# Exploring a minibinder interface on a DUF3800 protein

The binder covered a patch of helices and loops on its target, a DUF3800 domain-containing protein from Lactobacillaceae. Here, hydrophobic isoleucine and phenylalanine side chains lay among glutamines, a histidine and charged residues.

Target sequence: MGETMAIYIDDTGQLHPNYKKGSVFLYAGFWTPYEKMDEIKRFYGVLRRQIFHTSREVKGSQMDEKIKLQIIRRIKNKFPDNFHPIFVAVKVPILTINFSSKQSVQLHKNYLLRRFVETAIQDKRAKCGDRFDHVHVYIDDQSKTRLHNRDSLGRYLNKSAKHMYFWNKYQKTSAAKFTVSYEDSQYDNGIQLADVLANTKGHYYNGTVKSTLVQDRFKSIGIDAPLKLPKNWTH

Starting 70-residue minibinder: DNISDEALDLRILYYLSRINKSSDPEEREAIMRQLKETVRKYGEKGRRIFDRRLEEFPEVKEEVLAFIDQ

The binder's first helix lay across target Ile51, Phe52 and Ile67, while its third helix approached target Lys66. However plausible, all structures and binding effects described here were computed, not measured. Each trial made replacements in the working design, the best binder up to that point.

## Trial 1: Leu10Asn

Binder Leu10, in the first helix, rested against target Ile51, Ile67 and Gln70. Compared with the working design, Leu10Asn produced far looser predicted binding. The variant could not be placed reliably, probably because a polar amide suited the isoleucines poorly.

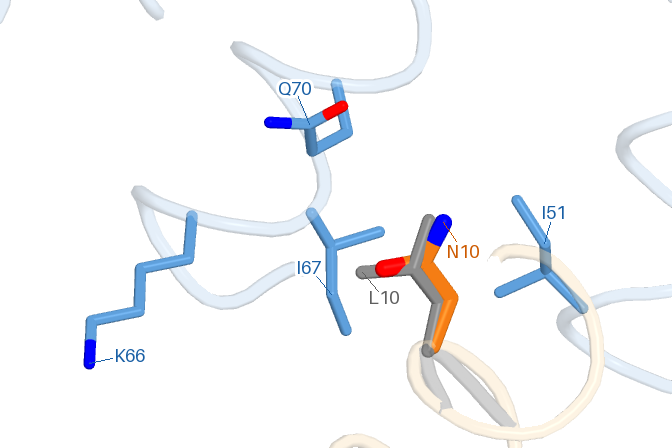
Leu10Asn overlaid on the earlier pose, with the old side chain gray, the new one orange, and target Ile51, Lys66, Ile67 and Gln70 blue. Dashes in these pictures mark polar contacts in a single prediction; the text counts only contacts that most of the models share.

## Trial 2: Arg53Glu

Binder Arg53, in the third helix, sat near another positive charge, target Lys66. With Arg53Glu, the binder was expected to bind much less tightly. No dependable binding arrangement emerged. Reversing the charge should have relieved repulsion, so the contacts did not explain this result.

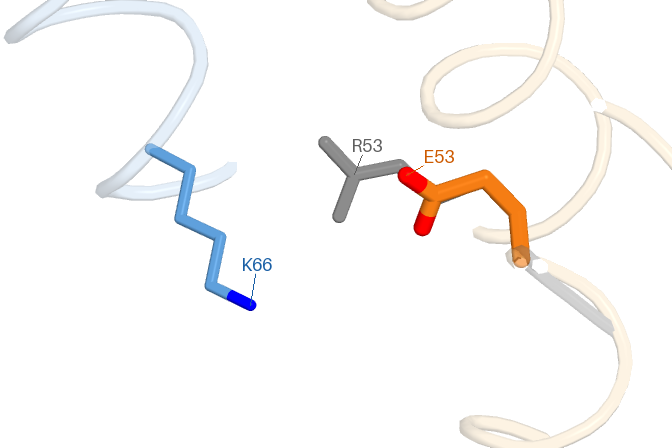
Arg53Glu overlaid on the earlier pose, beside target Lys66.

## Trial 3: Tyr14Trp+Phe57Leu

Binder Tyr14, in the first helix, touched target Phe52 and Ile67, while Phe57, in a binder loop, made no lasting target contact. The prediction for Tyr14Trp+Phe57Leu was far better binding, and both replacements entered the working design.

Trp14 kept tyrosine's partners and added target Val58 and Gln62, whereas Leu57 still had no steady partner. The larger ring plausibly covered more surface, although this trial alone could not apportion credit.

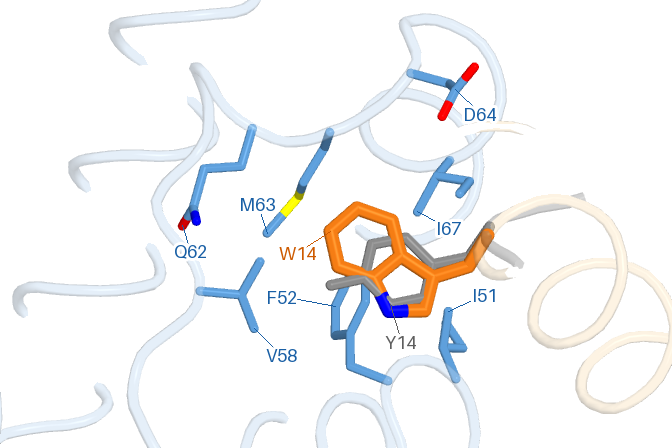
Tyr14Trp among target Ile51, Phe52, Val58, Gln62 and Ile67.

## Trial 4: Ala7Glu+Trp14Tyr

In the binder's first helix, Ala7 touched target Gln50, and Trp14 met target Phe52, Val58, Gln62 and Ile67. After Ala7Glu+Trp14Tyr, the binder was predicted to bind far more loosely. Its placement became uncertain, and the added charge, the smaller ring or both could have been responsible.

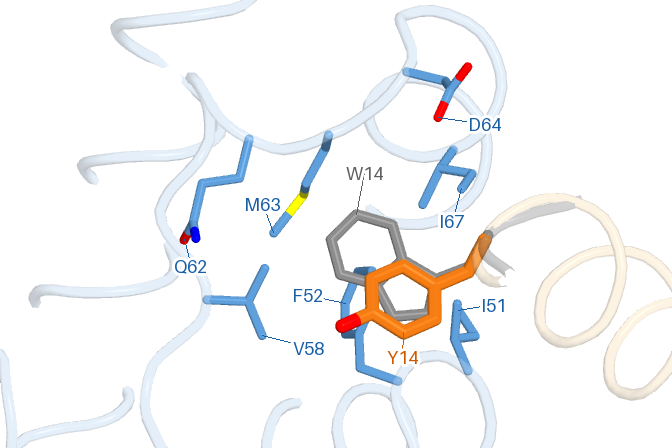
Trp14Tyr overlaid on the earlier pose, near target Phe52, Val58, Gln62 and Ile67.

## Trial 5: Trp14Tyr

Binder Trp14, with those same partners, was now replaced alone. Variant Trp14Tyr showed a large loss in computed affinity. Tyrosine reached only target Phe52 and Ile67. Binder Ile3 also lost contact with target Gln50, and binder Ser17 lost its hydrogen bond to target Asp64. Because Leu57 remained, this pointed to tryptophan as the source of trial 3's gain.

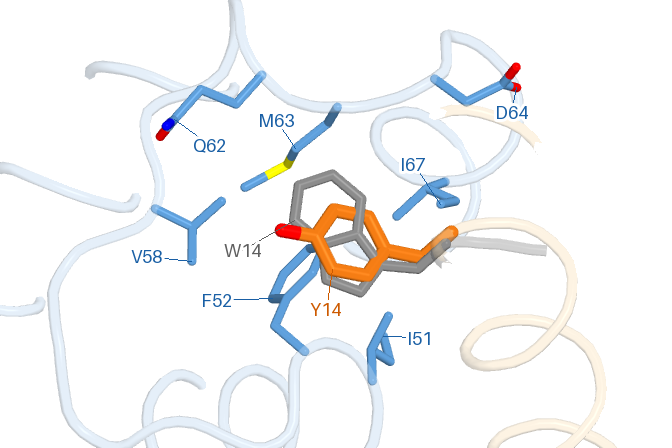
Trp14Tyr beside target Phe52, Val58, Gln62, Asp64 and Ile67.

## Trial 6: Glu6Gly

Binder Glu6, in the first helix, only grazed target Arg74. Modeling suggested that, upon Glu6Gly, the binder gained affinity, and the replacement was carried forward. Glycine's contact with that arginine was just as marginal, leaving the gain unexplained, especially since glycine usually destabilizes helices.

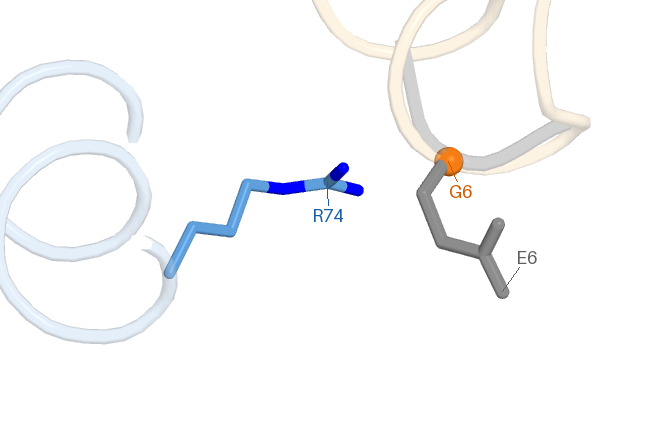
Glu6Gly near target Arg74.

## Trial 7: Trp14Tyr+Ser17Gln

Binder Trp14 occupied its site beside target Phe52 and Val58, while Ser17, one helical turn along, hydrogen-bonded to target Asp64. For Trp14Tyr+Ser17Gln, the prediction was far worse binding.

Tyrosine lost target Val58 and Gln62, and glutamine touched Asp64 without the hydrogen bond. Target His53 switched its hydrogen bond from binder Tyr15 to Arg11, and binder Glu56 gained a salt bridge to target Lys66. The smaller ring probably contributed, but glutamine's effect was not isolated.

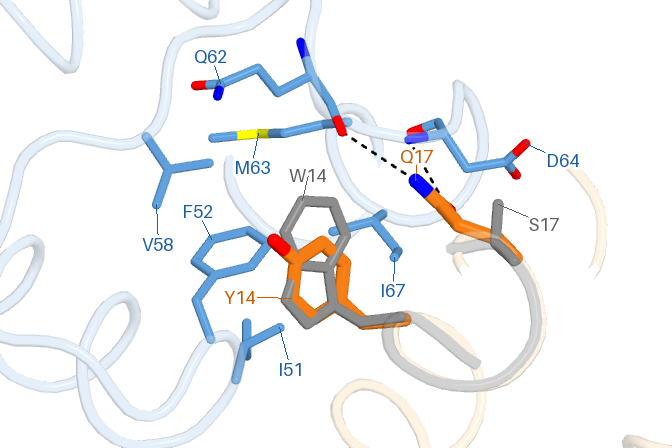
Trp14Tyr+Ser17Gln with target Phe52, Val58, Gln62, Asp64 and Ile67.

## Trial 8: Trp14Tyr

Binder Trp14, still contacting target Phe52, Val58, Gln62 and Ile67, was replaced alone again, now with Gly6 present. With Trp14Tyr, the binder was expected to bind much less tightly.

The ring's reach shrank as before. Binder Tyr15 lost its hydrogen bond to target His53, and binder Lys21 its salt bridge to target Asp64. A salt bridge gained between binder Glu56 and target Lys66 apparently could not compensate.

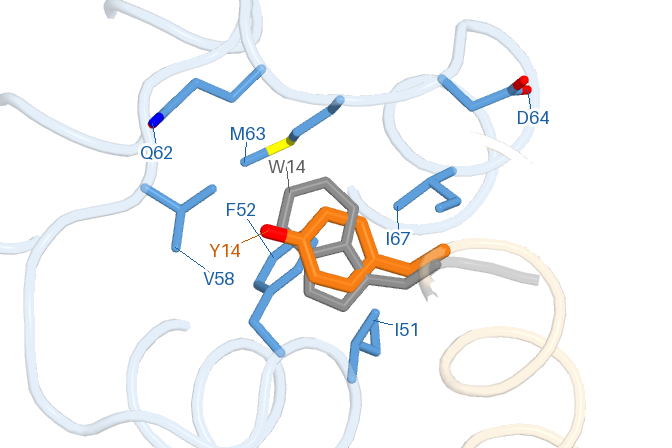
Trp14Tyr against target Phe52, Val58, Gln62 and Ile67.

## Trial 9: Gly6Ala

Binder Gly6 scarcely reached target Arg74. The call on Gly6Ala was worse predicted binding. Alanine likewise only brushed the arginine, while binder Ile3 lost contact with target Gln50. Glycine may have let the start of the helix settle differently, but the direct contacts offered no explanation.

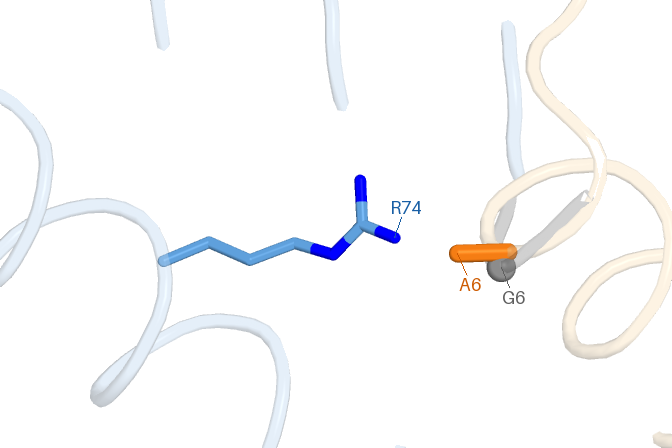
Gly6Ala near target Arg74.

## Trial 10: Arg11Met

Binder Arg11, in the first helix, hydrogen-bonded to the backbone of target Arg49 and Gln50 and leaned on target Ile51 and His53. After Arg11Met, the binder was predicted to bind far more loosely. No convincing complex emerged. Methionine offers length but cannot donate side-chain hydrogen bonds, so the replacement probably removed an anchor.

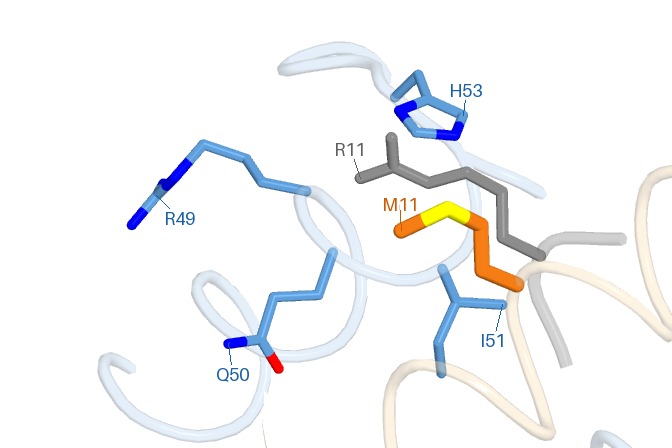
Arg11Met with target Arg49, Gln50, Ile51 and His53.

## Trial 11: Ala7Lys+Leu10Ile

Binder Ala7 touched target Gln50, and binder Leu10 lay against target Ile51, Ile67 and Gln70. Variant Ala7Lys+Leu10Ile showed a large loss in modeled affinity, and its position on the target was uncertain. Lysine might have repelled target Arg74, or isoleucine's branching near the backbone might have disturbed packing. The two effects could not be separated.

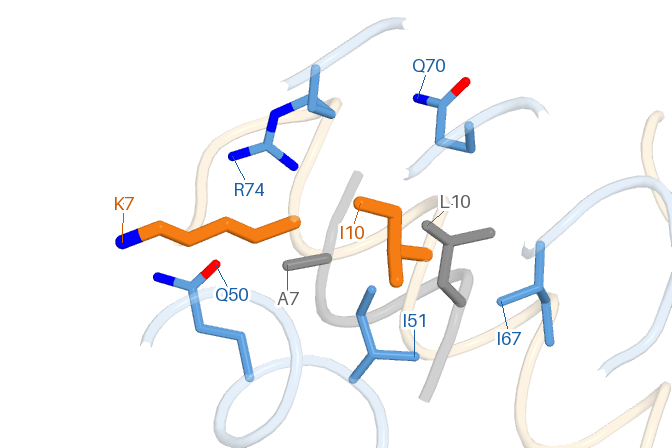
Ala7Lys+Leu10Ile among target Gln50, Ile51, Ile67, Gln70 and Arg74.

## Trial 12: Leu10Glu

Binder Leu10 still met the two target isoleucines and Gln70. Modeling suggested that, upon Leu10Glu, the binder lost much of its affinity. As with asparagine, no reliable placement was found. Burying a charge against hydrophobic side chains was probably too costly.

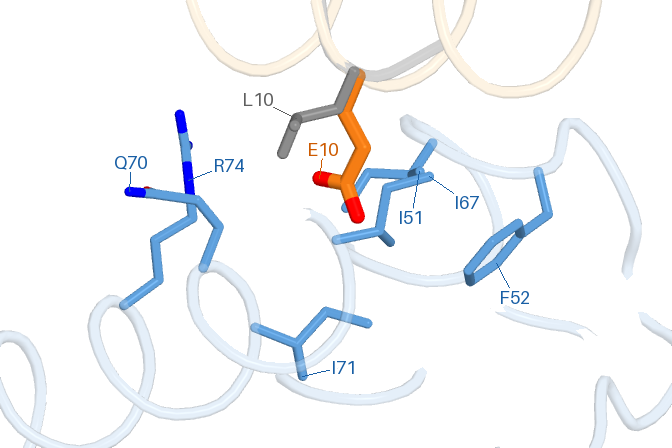
Leu10Glu overlaid on the earlier pose, near target Ile51, Phe52, Ile67, Gln70 and Ile71.

## Trial 13: Ala7Leu

Binder Ala7 contacted only target Gln50. Compared with the working design, Ala7Leu produced tighter predicted binding and was kept.

Leucine retained that contact and also reached target Ile51 and Arg74. The added packing apparently outweighed two losses: binder Arg11's hydrogen bond to the backbone of target Arg49, and binder Lys21's salt bridge to target Asp64.

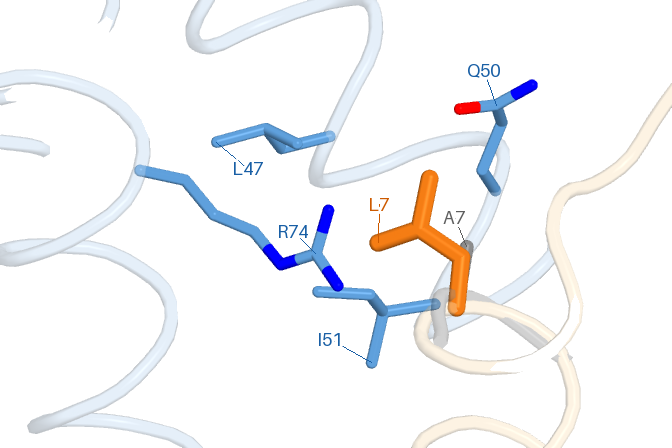
Ala7Leu among target Leu47, Gln50, Ile51 and Arg74.

## Trial 14: Arg53Leu

Binder Arg53 rested against target Lys66 despite their like charges. With Arg53Leu, the binder was expected to bind about as tightly, so the working design kept arginine.

Leu53 made no persistent target contact. Elsewhere, target Gln50 lost binder Ile3 but gained hydrogen bonds with binder Ser4, and binder Leu7 reached target Leu47. Arginine thus seemed dispensable, suggesting that trial 2 reflected the arrival of glutamate more than the loss of arginine.

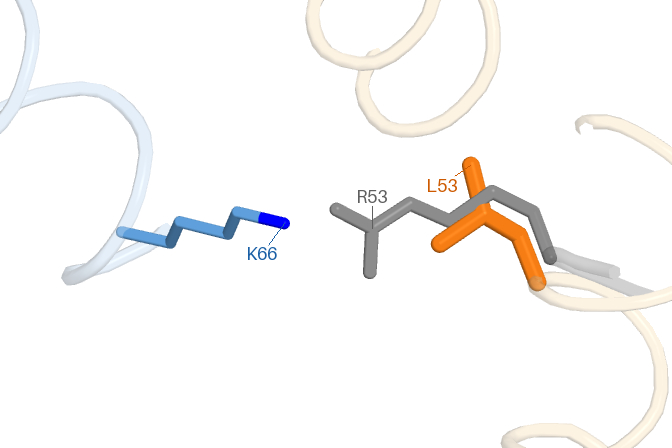
Arg53Leu beside target Lys66.

## Trial 15: Arg11Glu+Tyr15Phe

Binder Arg11 hydrogen-bonded to the backbone of target Gln50 and touched target Ile51 and His53. Tyr15, in the same binder helix, only skimmed that histidine. The prediction for Arg11Glu+Tyr15Phe was far worse binding.

The binder adopted a different pose, with Glu11 forming a salt bridge to target Arg114 and a hydrogen bond to target Ser160, while Phe15 had no steady partner. Loss of the arginine anchor would fit trial 10, although neither replacement was tested alone.

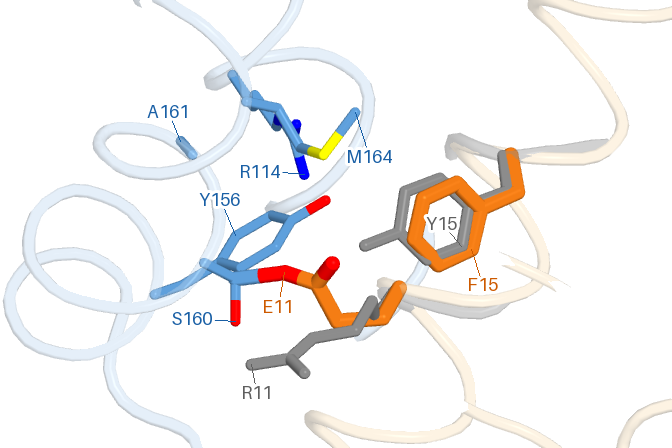
Arg11Glu+Tyr15Phe with the old binder overlaid on the new pose, near target Arg114, Tyr156, Ser160, Ala161 and Met164.

## The final design and what the predictions favored

The best design carried Glu6Gly+Ala7Leu+Tyr14Trp+Phe57Leu. It was predicted to bind far better than the starting binder, with a confidently modeled interface.

Final sequence: DNISDGLLDLRILWYLSRINKSSDPEEREAIMRQLKETVRKYGEKGRRIFDRRLEELPEVKEEVLAFIDQ

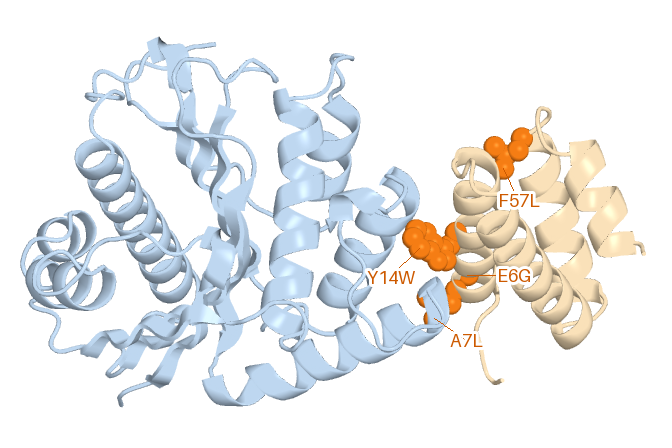
The final complex, with the target pale blue, the binder pale orange and side chains that differ from the start as orange spheres.

The predictions favored a first helix presenting large hydrophobic side chains: Leu7 against target Gln50, Ile51 and Arg74, Leu10 across target Ile51 and Ile67, and Trp14 reaching target Phe52, Val58, Gln62 and Ile67. They also favored binder Arg11, hydrogen-bonded to the target backbone, and, for unclear reasons, Gly6. Binder Leu13 touched target Lys66 and Ile67, and binder Ser17 hydrogen-bonded to target Asp64, but neither was tested alone.

The binder choices they disfavored were polar or charged residues at position 10, tyrosine at 14, loss of arginine at 11, and glutamate at 53, where leucine was tolerated. Charged residues at position 7 remained suspect, having appeared only in paired replacements.